The starting design was an antibody Fv, with heavy (HC) and light (LC) variable domains, lying across a helix and a neighbouring strand of a DUF4318 domain-containing protein from Clostridia. The structures are models, and all effects on binding were predicted from them rather than measured.

Target sequence: MSKIVNNLLKKAFYIDLEDSLNYPSPKKICEAVTKYCIANKETFEIIKSSTPVTFRLDNTLYEATVGMARGGYILHCKEI

Starting design: VH: EVQLLESGGGLVRPGGSLRLSCAASEFILRKNAIVWVRQAPGKGLEWVSAILPYAGLTYYADSVKSRFTISRDNSKNTLYLQMNSLRAEDTAVYYCARLAIKRGNALDLWGRGTLVTVSS VL: QSVLTQPPSVSAAPGQKVAVSCSGSSSLIEKYSVSWYQQLPGTAPKLLIYDNNKRASGIPDRFSGSKSGTSATLGITGLQTGDEADYYCGTIDIPHLSFVFGGGTRLTVL

Backbone model:
């Protein structure tokens, strides 16, 4: 009956920034992604280290974009 | 075989400089977080510096910050530690070691070490 | 600060067992995986235990690890004279990408 929703949902998650008050450089985005993967014991690969930063985690390709949460910057990582 | 091999240790006077090398065999340094760890004679292990995979961001212990620089030459699969303004307390055996993300971020591979002596 | 505390020495007779403790803060040992390293006299450290309780390749099953709260323990049974070494616990401080070691424990087998 309603099978369309499953096929359109993409994986997404957020990564907190250590300095949420300043817009993050590409290097700081890569650092945050790397620390996230190390903290979660996940191997990864940085595919593109310039904006938009792109990485592979658990065989899924993600794009990290800068968003806002609770008055500060945060990374939104979404499957592409 | 999978290994790390340090070189470049020696005797240097206070205020001098020295560059250590760490050559990796049979794995790619760029894909791994690598650390320098030192051990003064008769003392315990002390973390010195780290370099992250890919983007190559670097971290330093407060005791060496601004004096030491970690770097990586991907074409030679070799890690370096440039040590400037050396002090007597920098005297130690210096090891490079690999951080294994899938092994709980443990240091799963160690070199044999290279001795640095800072003495008049 | 964030110091991992180990007893400076432990000893036991051949064939006996010993435990080496490692105490830290909730921001380190409780939060992050603990690893254990053996340093035989005159040699580089080598990994014994990773991820709190998993043995590295080639490490015999008489070496074991455990963690509870802010404390971790390395257990060694069936002690042999070749086990005489320094033992270090370690953990990562991920925000700083620094590695924190305990002060080390000298094991004497007598």
């Amino acid at each position: 009956m309603s099978k369309i929703v499953n096929n359109l949902l993409k994986k997404a998650f957020y990564i907190d920034l250590e300095d949420s008050l300043n817009y993050p450089s590409p290097k700081k985005i890569c650092e945050a992604v790397t620390k996230y993967c190390i903290a979660n014991k996940e191997t990864f690969e940085i595919i593109k280290s310039s904006t938009p930063v792109t990485f592979r985690l658990d065989n899924t390709l993600y794009e990290a974009t800068v968003g806002m949460a609770r008055g500060g910057y945060i990374l939104h990582c979404k499957e592409i | 075989e999978v290994q790390l091999l340090e070189s470049g240790g020696g005797l240097v006077r206070p205020g001098g400089s020295l560059r250590l090398s760490c050559a990796a065999s049979e794995f790619i340094l760029r894909k791994n977080a690598i650390v320098w760890v030192r051990q003064a004679p008769g003392k315990g292990l002390e973390w010195v510096s780290a370099i992250l995979p890919y983007a190559g961001l670097t971290y330093y212990a407060d005791s060496v910050k601004s004096r030491f620089t970690i770097s990586r030459d991907n074409s030679k699969n070799t890690l370096y530690l440039q040590m400037n303004s050396l002090r007597a307390e920098d005297t130690a055996v210096y090891y490079c070691a690999r951080l294994a993300i899938k092994r709980g971020n443990a240091l799963d591979l160690w070199g044999r070490g290279t001795l640095v002596t800072v003495s008049s | 600060q964030s110091v991992l505390t180990q007893p400076p020495s432990v000893s036991a007779a051949p064939g006996q067992k010993v435990a080496v403790s490692c105490s830290g803060s909730s921001s380190l040992i409780e939060k992050y995986s603990v690893s254990w390293y053996q340093q035989l006299p005159g040699t580089a450290p080598k990994l014994l235990i990773y991820d709190n309780n998993k043995r590295a390749s080639g490490i015999p099953d008489r070496f074991s690890g455990s963690k509870s709260g802010t404390s971790a323990t390395l257990g060694i049974t069936g002690l042999q004279t070749g086990d005489e070494a320094d033992y270090y616990c370690g953990t990562i401080d991920i925000p700083h990408l620094s590695f924190v070691f305990g002060g080390g424990t000298r094991l004497t087998v007598l």

Numbering is sequential along each chain, and residues without an HC or LC label belong to the target. In CDR-H2, HC L52, P53, A55 and L57 covered C30, E31, T34 and F44, HC Y54 lay along the strand from F44 to I46, and HC Y59 hydrogen-bonded to E31. In CDR-H3, HC I101 rested against I38 and the following loop, while HC K102 paired with E42. CDR-L3 met the helix around K35, and LC D51 formed a salt bridge with K41. Each candidate was compared with the reference, the best design up to that point.

The first candidate combined HC A106P, at a CDR-H3 position with no steady target contact, and LC I92F, where a CDR-L3 isoleucine grazed I38. It was a better predicted binder and became the reference. LC F92 packed against I38, while the proline stayed clear of the target. Nearby, HC K102 gained a hydrogen bond to T43, though bonds to I38 and K41 were lost. The larger ring may have covered I38 better, but the proline could also have helped by stiffening its loop.

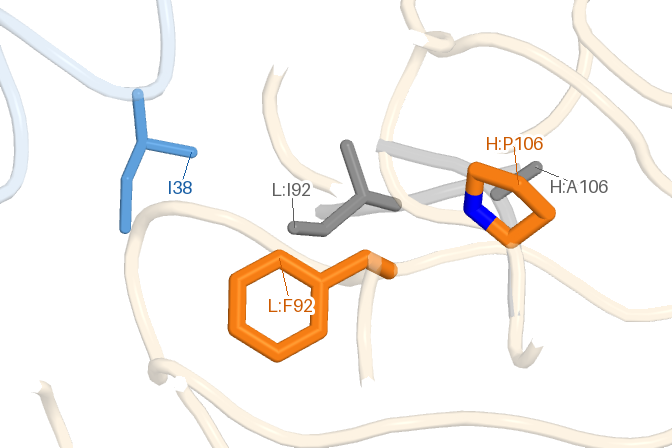
LC I92F/HC A106P near I38, with old side chains gray, new ones orange and target residues blue. Only one of the repeated predictions is pictured each time, with dashes for its possible hydrogen bonds; the text follows the consensus of the predictions, so the two can differ.

HC R30Y/I101T replaced a CDR-H1 arginine at the edge of I46 and an isoleucine resting on I38. The calculation disfavored the pair. The tyrosine found no steady partner, and the threonine still touched I38, although its smaller, more polar side chain may have suited that nonpolar surface less well.

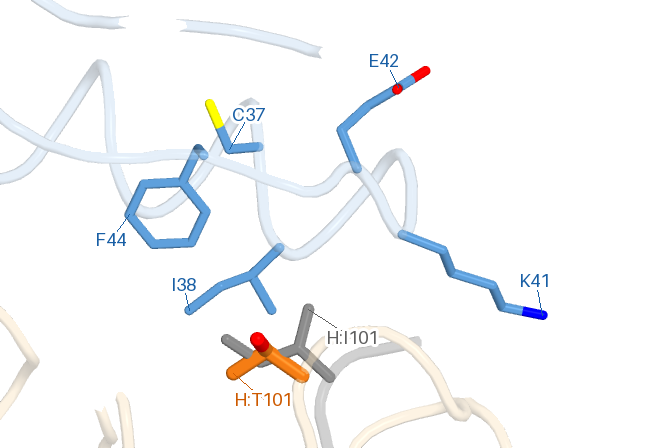
HC I101T beside C37, I38, K41, E42 and F44.

HC A55 lay against C30 and I46, and HC K102 bonded to T43. Changed together as HC A55D/K102W, they gave a poorer predicted binder. The aspartate only skimmed I46 and the tryptophan K41, while neighbouring CDR-H2 contacts fell away. Neither swap appeared to make up for what it removed.

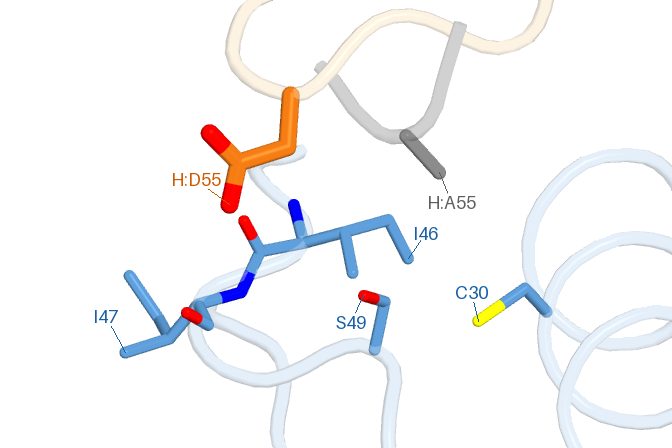
HC A55D with C30, I46, I47 and S49.

HC L57D/I101E put acids in place of a leucine spanning K27, C30 and E31 and the isoleucine on I38. This candidate was strongly disfavored by the calculation, and no reliable binding arrangement emerged. Burying carboxylates is costly, and one here might also have been repelled by E31.

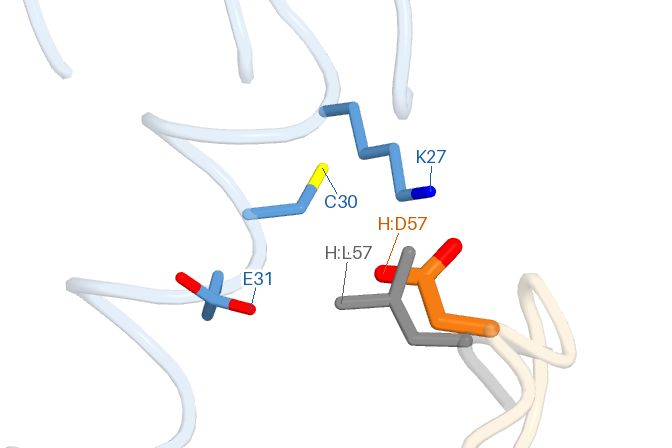
HC L57D laid onto the reference pose near K27, C30 and E31.

The single swap HC Y54R removed the ring lying along F44, E45 and I46. The result was a much poorer predicted binder. The arginine formed a salt bridge with E45 and touched I47, but came close to the like charge of R56. HC L57 lost K27 and E31, and HC Y59 lost its hydrogen bond. Repulsion and a displaced loop probably outweighed the new ion pair.

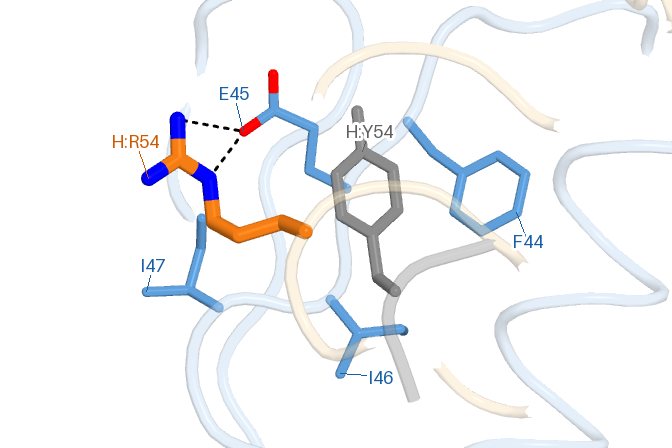
HC Y54R with F44, E45, I46 and I47.

HC Y54A/A55E shortened the same tyrosine and replaced the alanine touching C30 and I46. The calculation favored this candidate, making it the reference. HC A54 packed on I46, and HC E55 just reached S49. HC P53 gained a backbone-to-backbone hydrogen bond with I46 and HC R30 a salt bridge with E45, although HC K102 lost its bond to T43. Less bulk may have let the loop settle against the strand, but the two swaps were not separated.

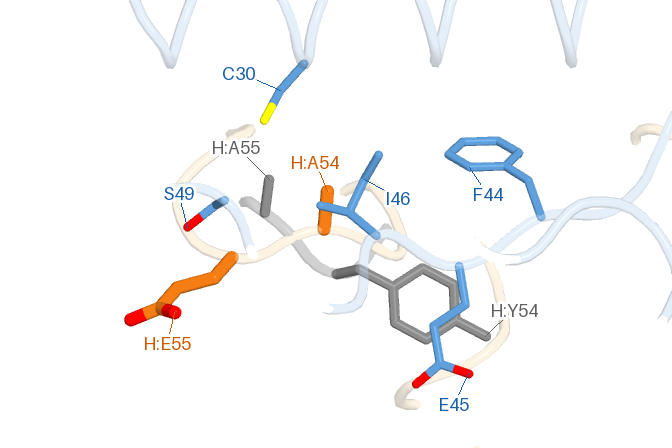
HC Y54A/A55E with C30, F44, E45, I46 and S49.

LC E30G removed a CDR-L1 side chain that made no lasting target contact. Predicted binding was essentially unchanged, and the reference stood. The glycine was equally out of reach, consistent with a position outside the interface.

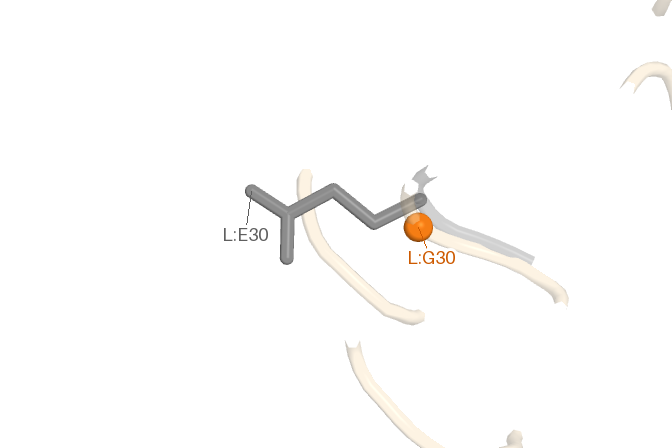
LC E30G, with no target residue near enough to draw.

LC P95Y altered a CDR-L3 proline whose backbone hydrogen-bonded to K35. The calculation was indifferent, so the proline stayed. The tyrosine kept that bond and added contact with E18, suggesting that the backbone mattered more here than the side chain.

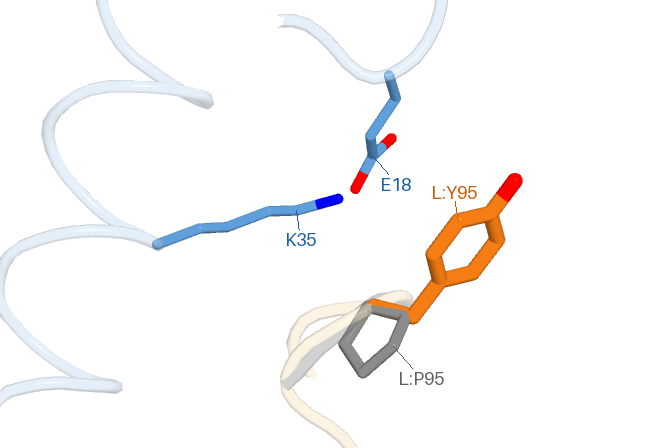
LC P95Y with E18 and K35.

HC L57R/LC L97D charged two leucines, the first lying across K27, C30 and E31 and the second against K35. The candidate was a far poorer predicted binder and could not be placed on the target with confidence. Although E31 and K35 offered opposite charges, nonpolar cover of the helix may have been worth more.

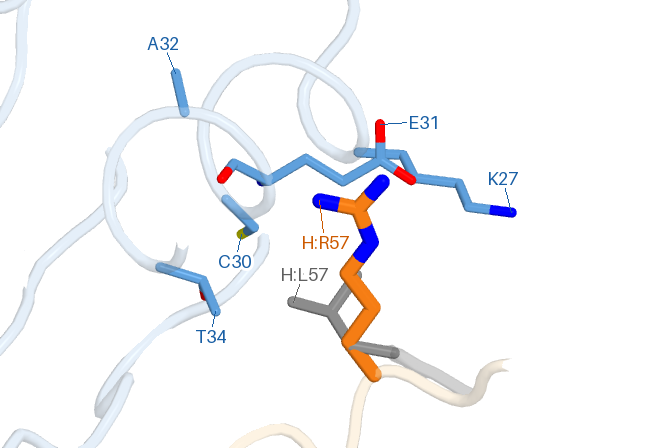
HC L57R laid onto the reference pose near K27, C30, E31 and T34.

HC L52F enlarged a CDR-H2 leucine that by then only brushed T34. Favored by the calculation, it joined the reference. The ring packed on both T34 and I38, and LC L97 also reached T34, while HC L57 lost C30. Since this swap stood alone, the gain was its own, probably because phenylalanine filled the space over adjacent helical turns.

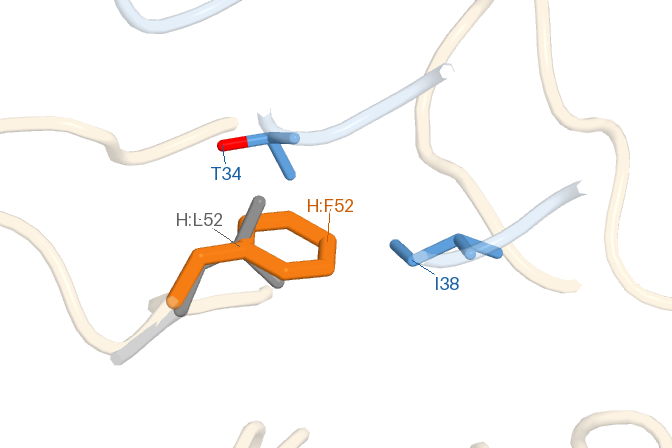
HC L52F with T34 and I38.

LC E30G returned alongside LC F99Y in CDR-L3, and neither original residue had a steady target contact. This pair was heavily disfavored by the calculation. Neither new residue engaged the target, yet LC D51 lost its salt bridge with K41 and HC K102 left T43. The earlier neutrality of LC E30G cast suspicion on the added hydroxyl, though the contacts did not reveal how it would act.

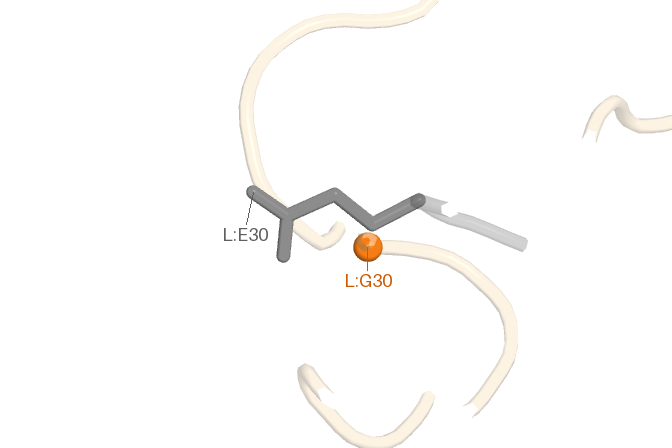
LC E30G, without any target residue in drawing range.

HC R30K/LC L97I conservatively changed the arginine paired with E45 and the leucine covering T34 and K35. A poorer predicted binder resulted. The lysine scarcely reached E45 and the isoleucine kept only K35, despite contacts gained elsewhere with I38, E42 and F44. Reach and side-chain shape may therefore have mattered even within a chemical class.

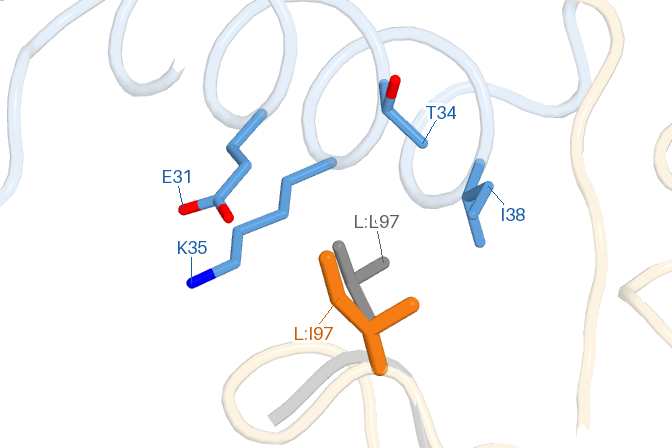
LC L97I with E31, T34, K35 and I38.

HC L57R/G104A replaced the leucine, now resting on T34, and a CDR-H3 glycine at the fringe of K41. The calculation strongly disfavored it and yielded no dependable complex. Charge at HC 57 was again a plausible cause, though losing glycine could also have strained CDR-H3.

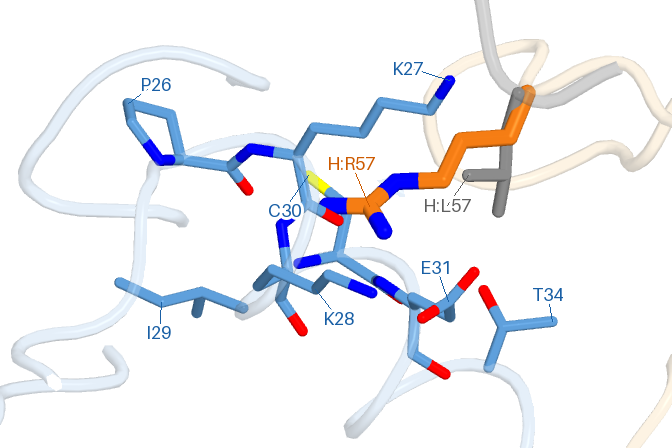
HC L57R laid onto the reference pose beside P26 to E31 and T34.

HC I101R/LC D51E changed the isoleucine seated among I38, K41 and F44 and lengthened the CDR-L2 aspartate paired with K41. It proved a much poorer predicted binder. The arginine lay against T43 instead, displacing or accompanying the loss of HC K102 there, and the glutamate had no steady partner. Both the hydrophobic fit and the salt bridge were gone, and either loss could have been responsible.

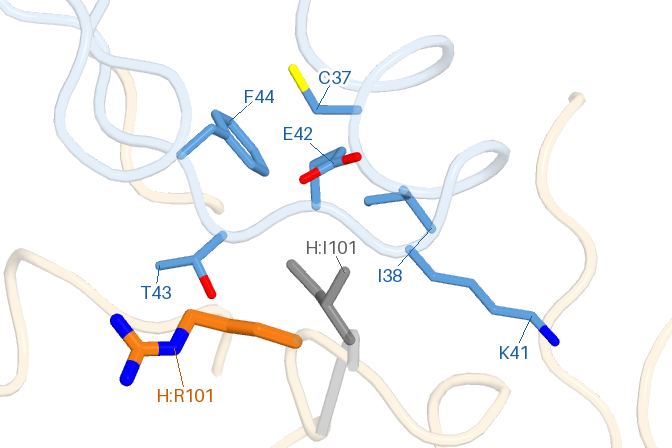
HC I101R with C37, I38 and K41 to F44.

HC R30Y/F52Y exchanged the arginine bridging to E45 and added a hydroxyl to the ring on T34 and I38. The calculation rated it about level with the reference, which was retained. HC Y52 kept both contacts, while HC Y30 only grazed E45. Unless the swaps offset each other, that salt bridge was dispensable, which would point more toward HC I101T and LC L97I in the earlier pairs involving HC R30.

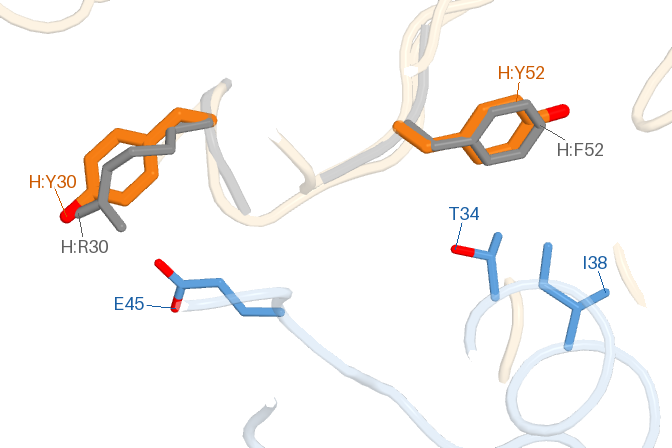
HC R30Y/F52Y with T34, I38 and E45.

HC P53I/LC D51G replaced the proline that packed on F44 and E45 and bonded to the I46 backbone, along with the partner of K41. The pair was sharply disfavored by the calculation, and its position on the target was uncertain. The proline may have held CDR-H2 in shape for the strand, but the simultaneous removal of the acid prevented attribution.

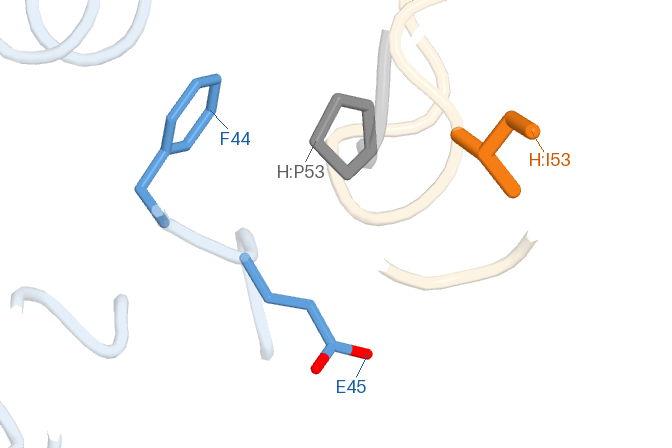
HC P53I laid onto the reference pose near F44 and E45.

HC L57R/LC D51G combined swaps at the leucine on T34 and the aspartate paired with K41. This was a far poorer predicted binder, with no trustworthy model of the complex. Every candidate altering either residue had fared badly, suggesting that both mattered, although neither was ever changed alone.

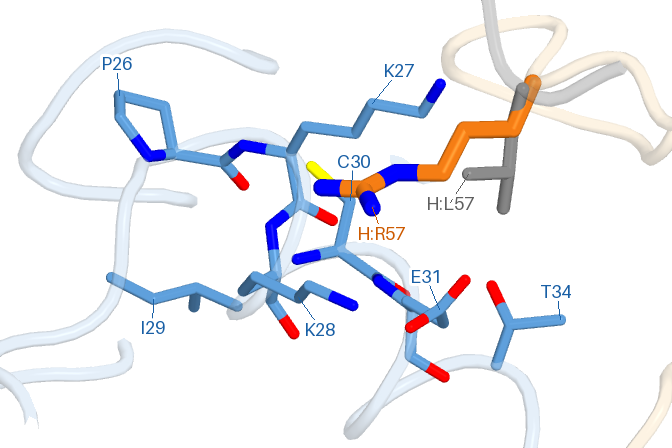
HC L57R laid onto the reference pose near P26 to E31 and T34.

The best design overall carried HC L52F/Y54A/A55E/A106P and LC I92F. It was a far better predicted binder than the start, with a confidently modelled interface.

Final design: VH: EVQLLESGGGLVRPGGSLRLSCAASEFILRKNAIVWVRQAPGKGLEWVSAIFPAEGLTYYADSVKSRFTISRDNSKNTLYLQMNSLRAEDTAVYYCARLAIKRGNPLDLWGRGTLVTVSS VL: QSVLTQPPSVSAAPGQKVAVSCSGSSSLIEKYSVSWYQQLPGTAPKLLIYDNNKRASGIPDRFSGSKSGTSATLGITGLQTGDEADYYCGTFDIPHLSFVFGGGTRLTVL

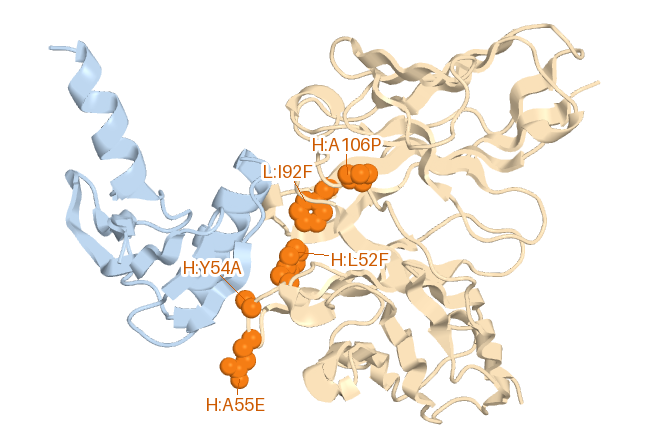
The final complex, with the target pale blue, the binder pale orange and side chains that differ from the start as orange spheres.

Against this target, the predictions favor hydrophobic cover of the helix at T34, K35 and I38. That cover came from aromatic rings at HC 52 and LC 92, leucines at HC 57 and LC 97, and isoleucines at HC 101 and LC 94. Along the strand from F44 to I46, they favor HC P53 followed by a small residue, tested as HC A54 together with HC E55, leaving room for a backbone hydrogen bond. The polar contacts to preserve are LC D51 with K41, HC Y59 with E31 and the LC 95 backbone with K35, while the HC R30 bridge to E45 seems less essential.

The predictions argue against arginine at HC 54 and, on the evidence of paired swaps, against charge at HC 57, HC 101 or LC 97, any of the tested replacements for LC D51, and tyrosine at LC 99. A nearby opposite charge was not enough to justify giving up a well-fitted nonpolar contact.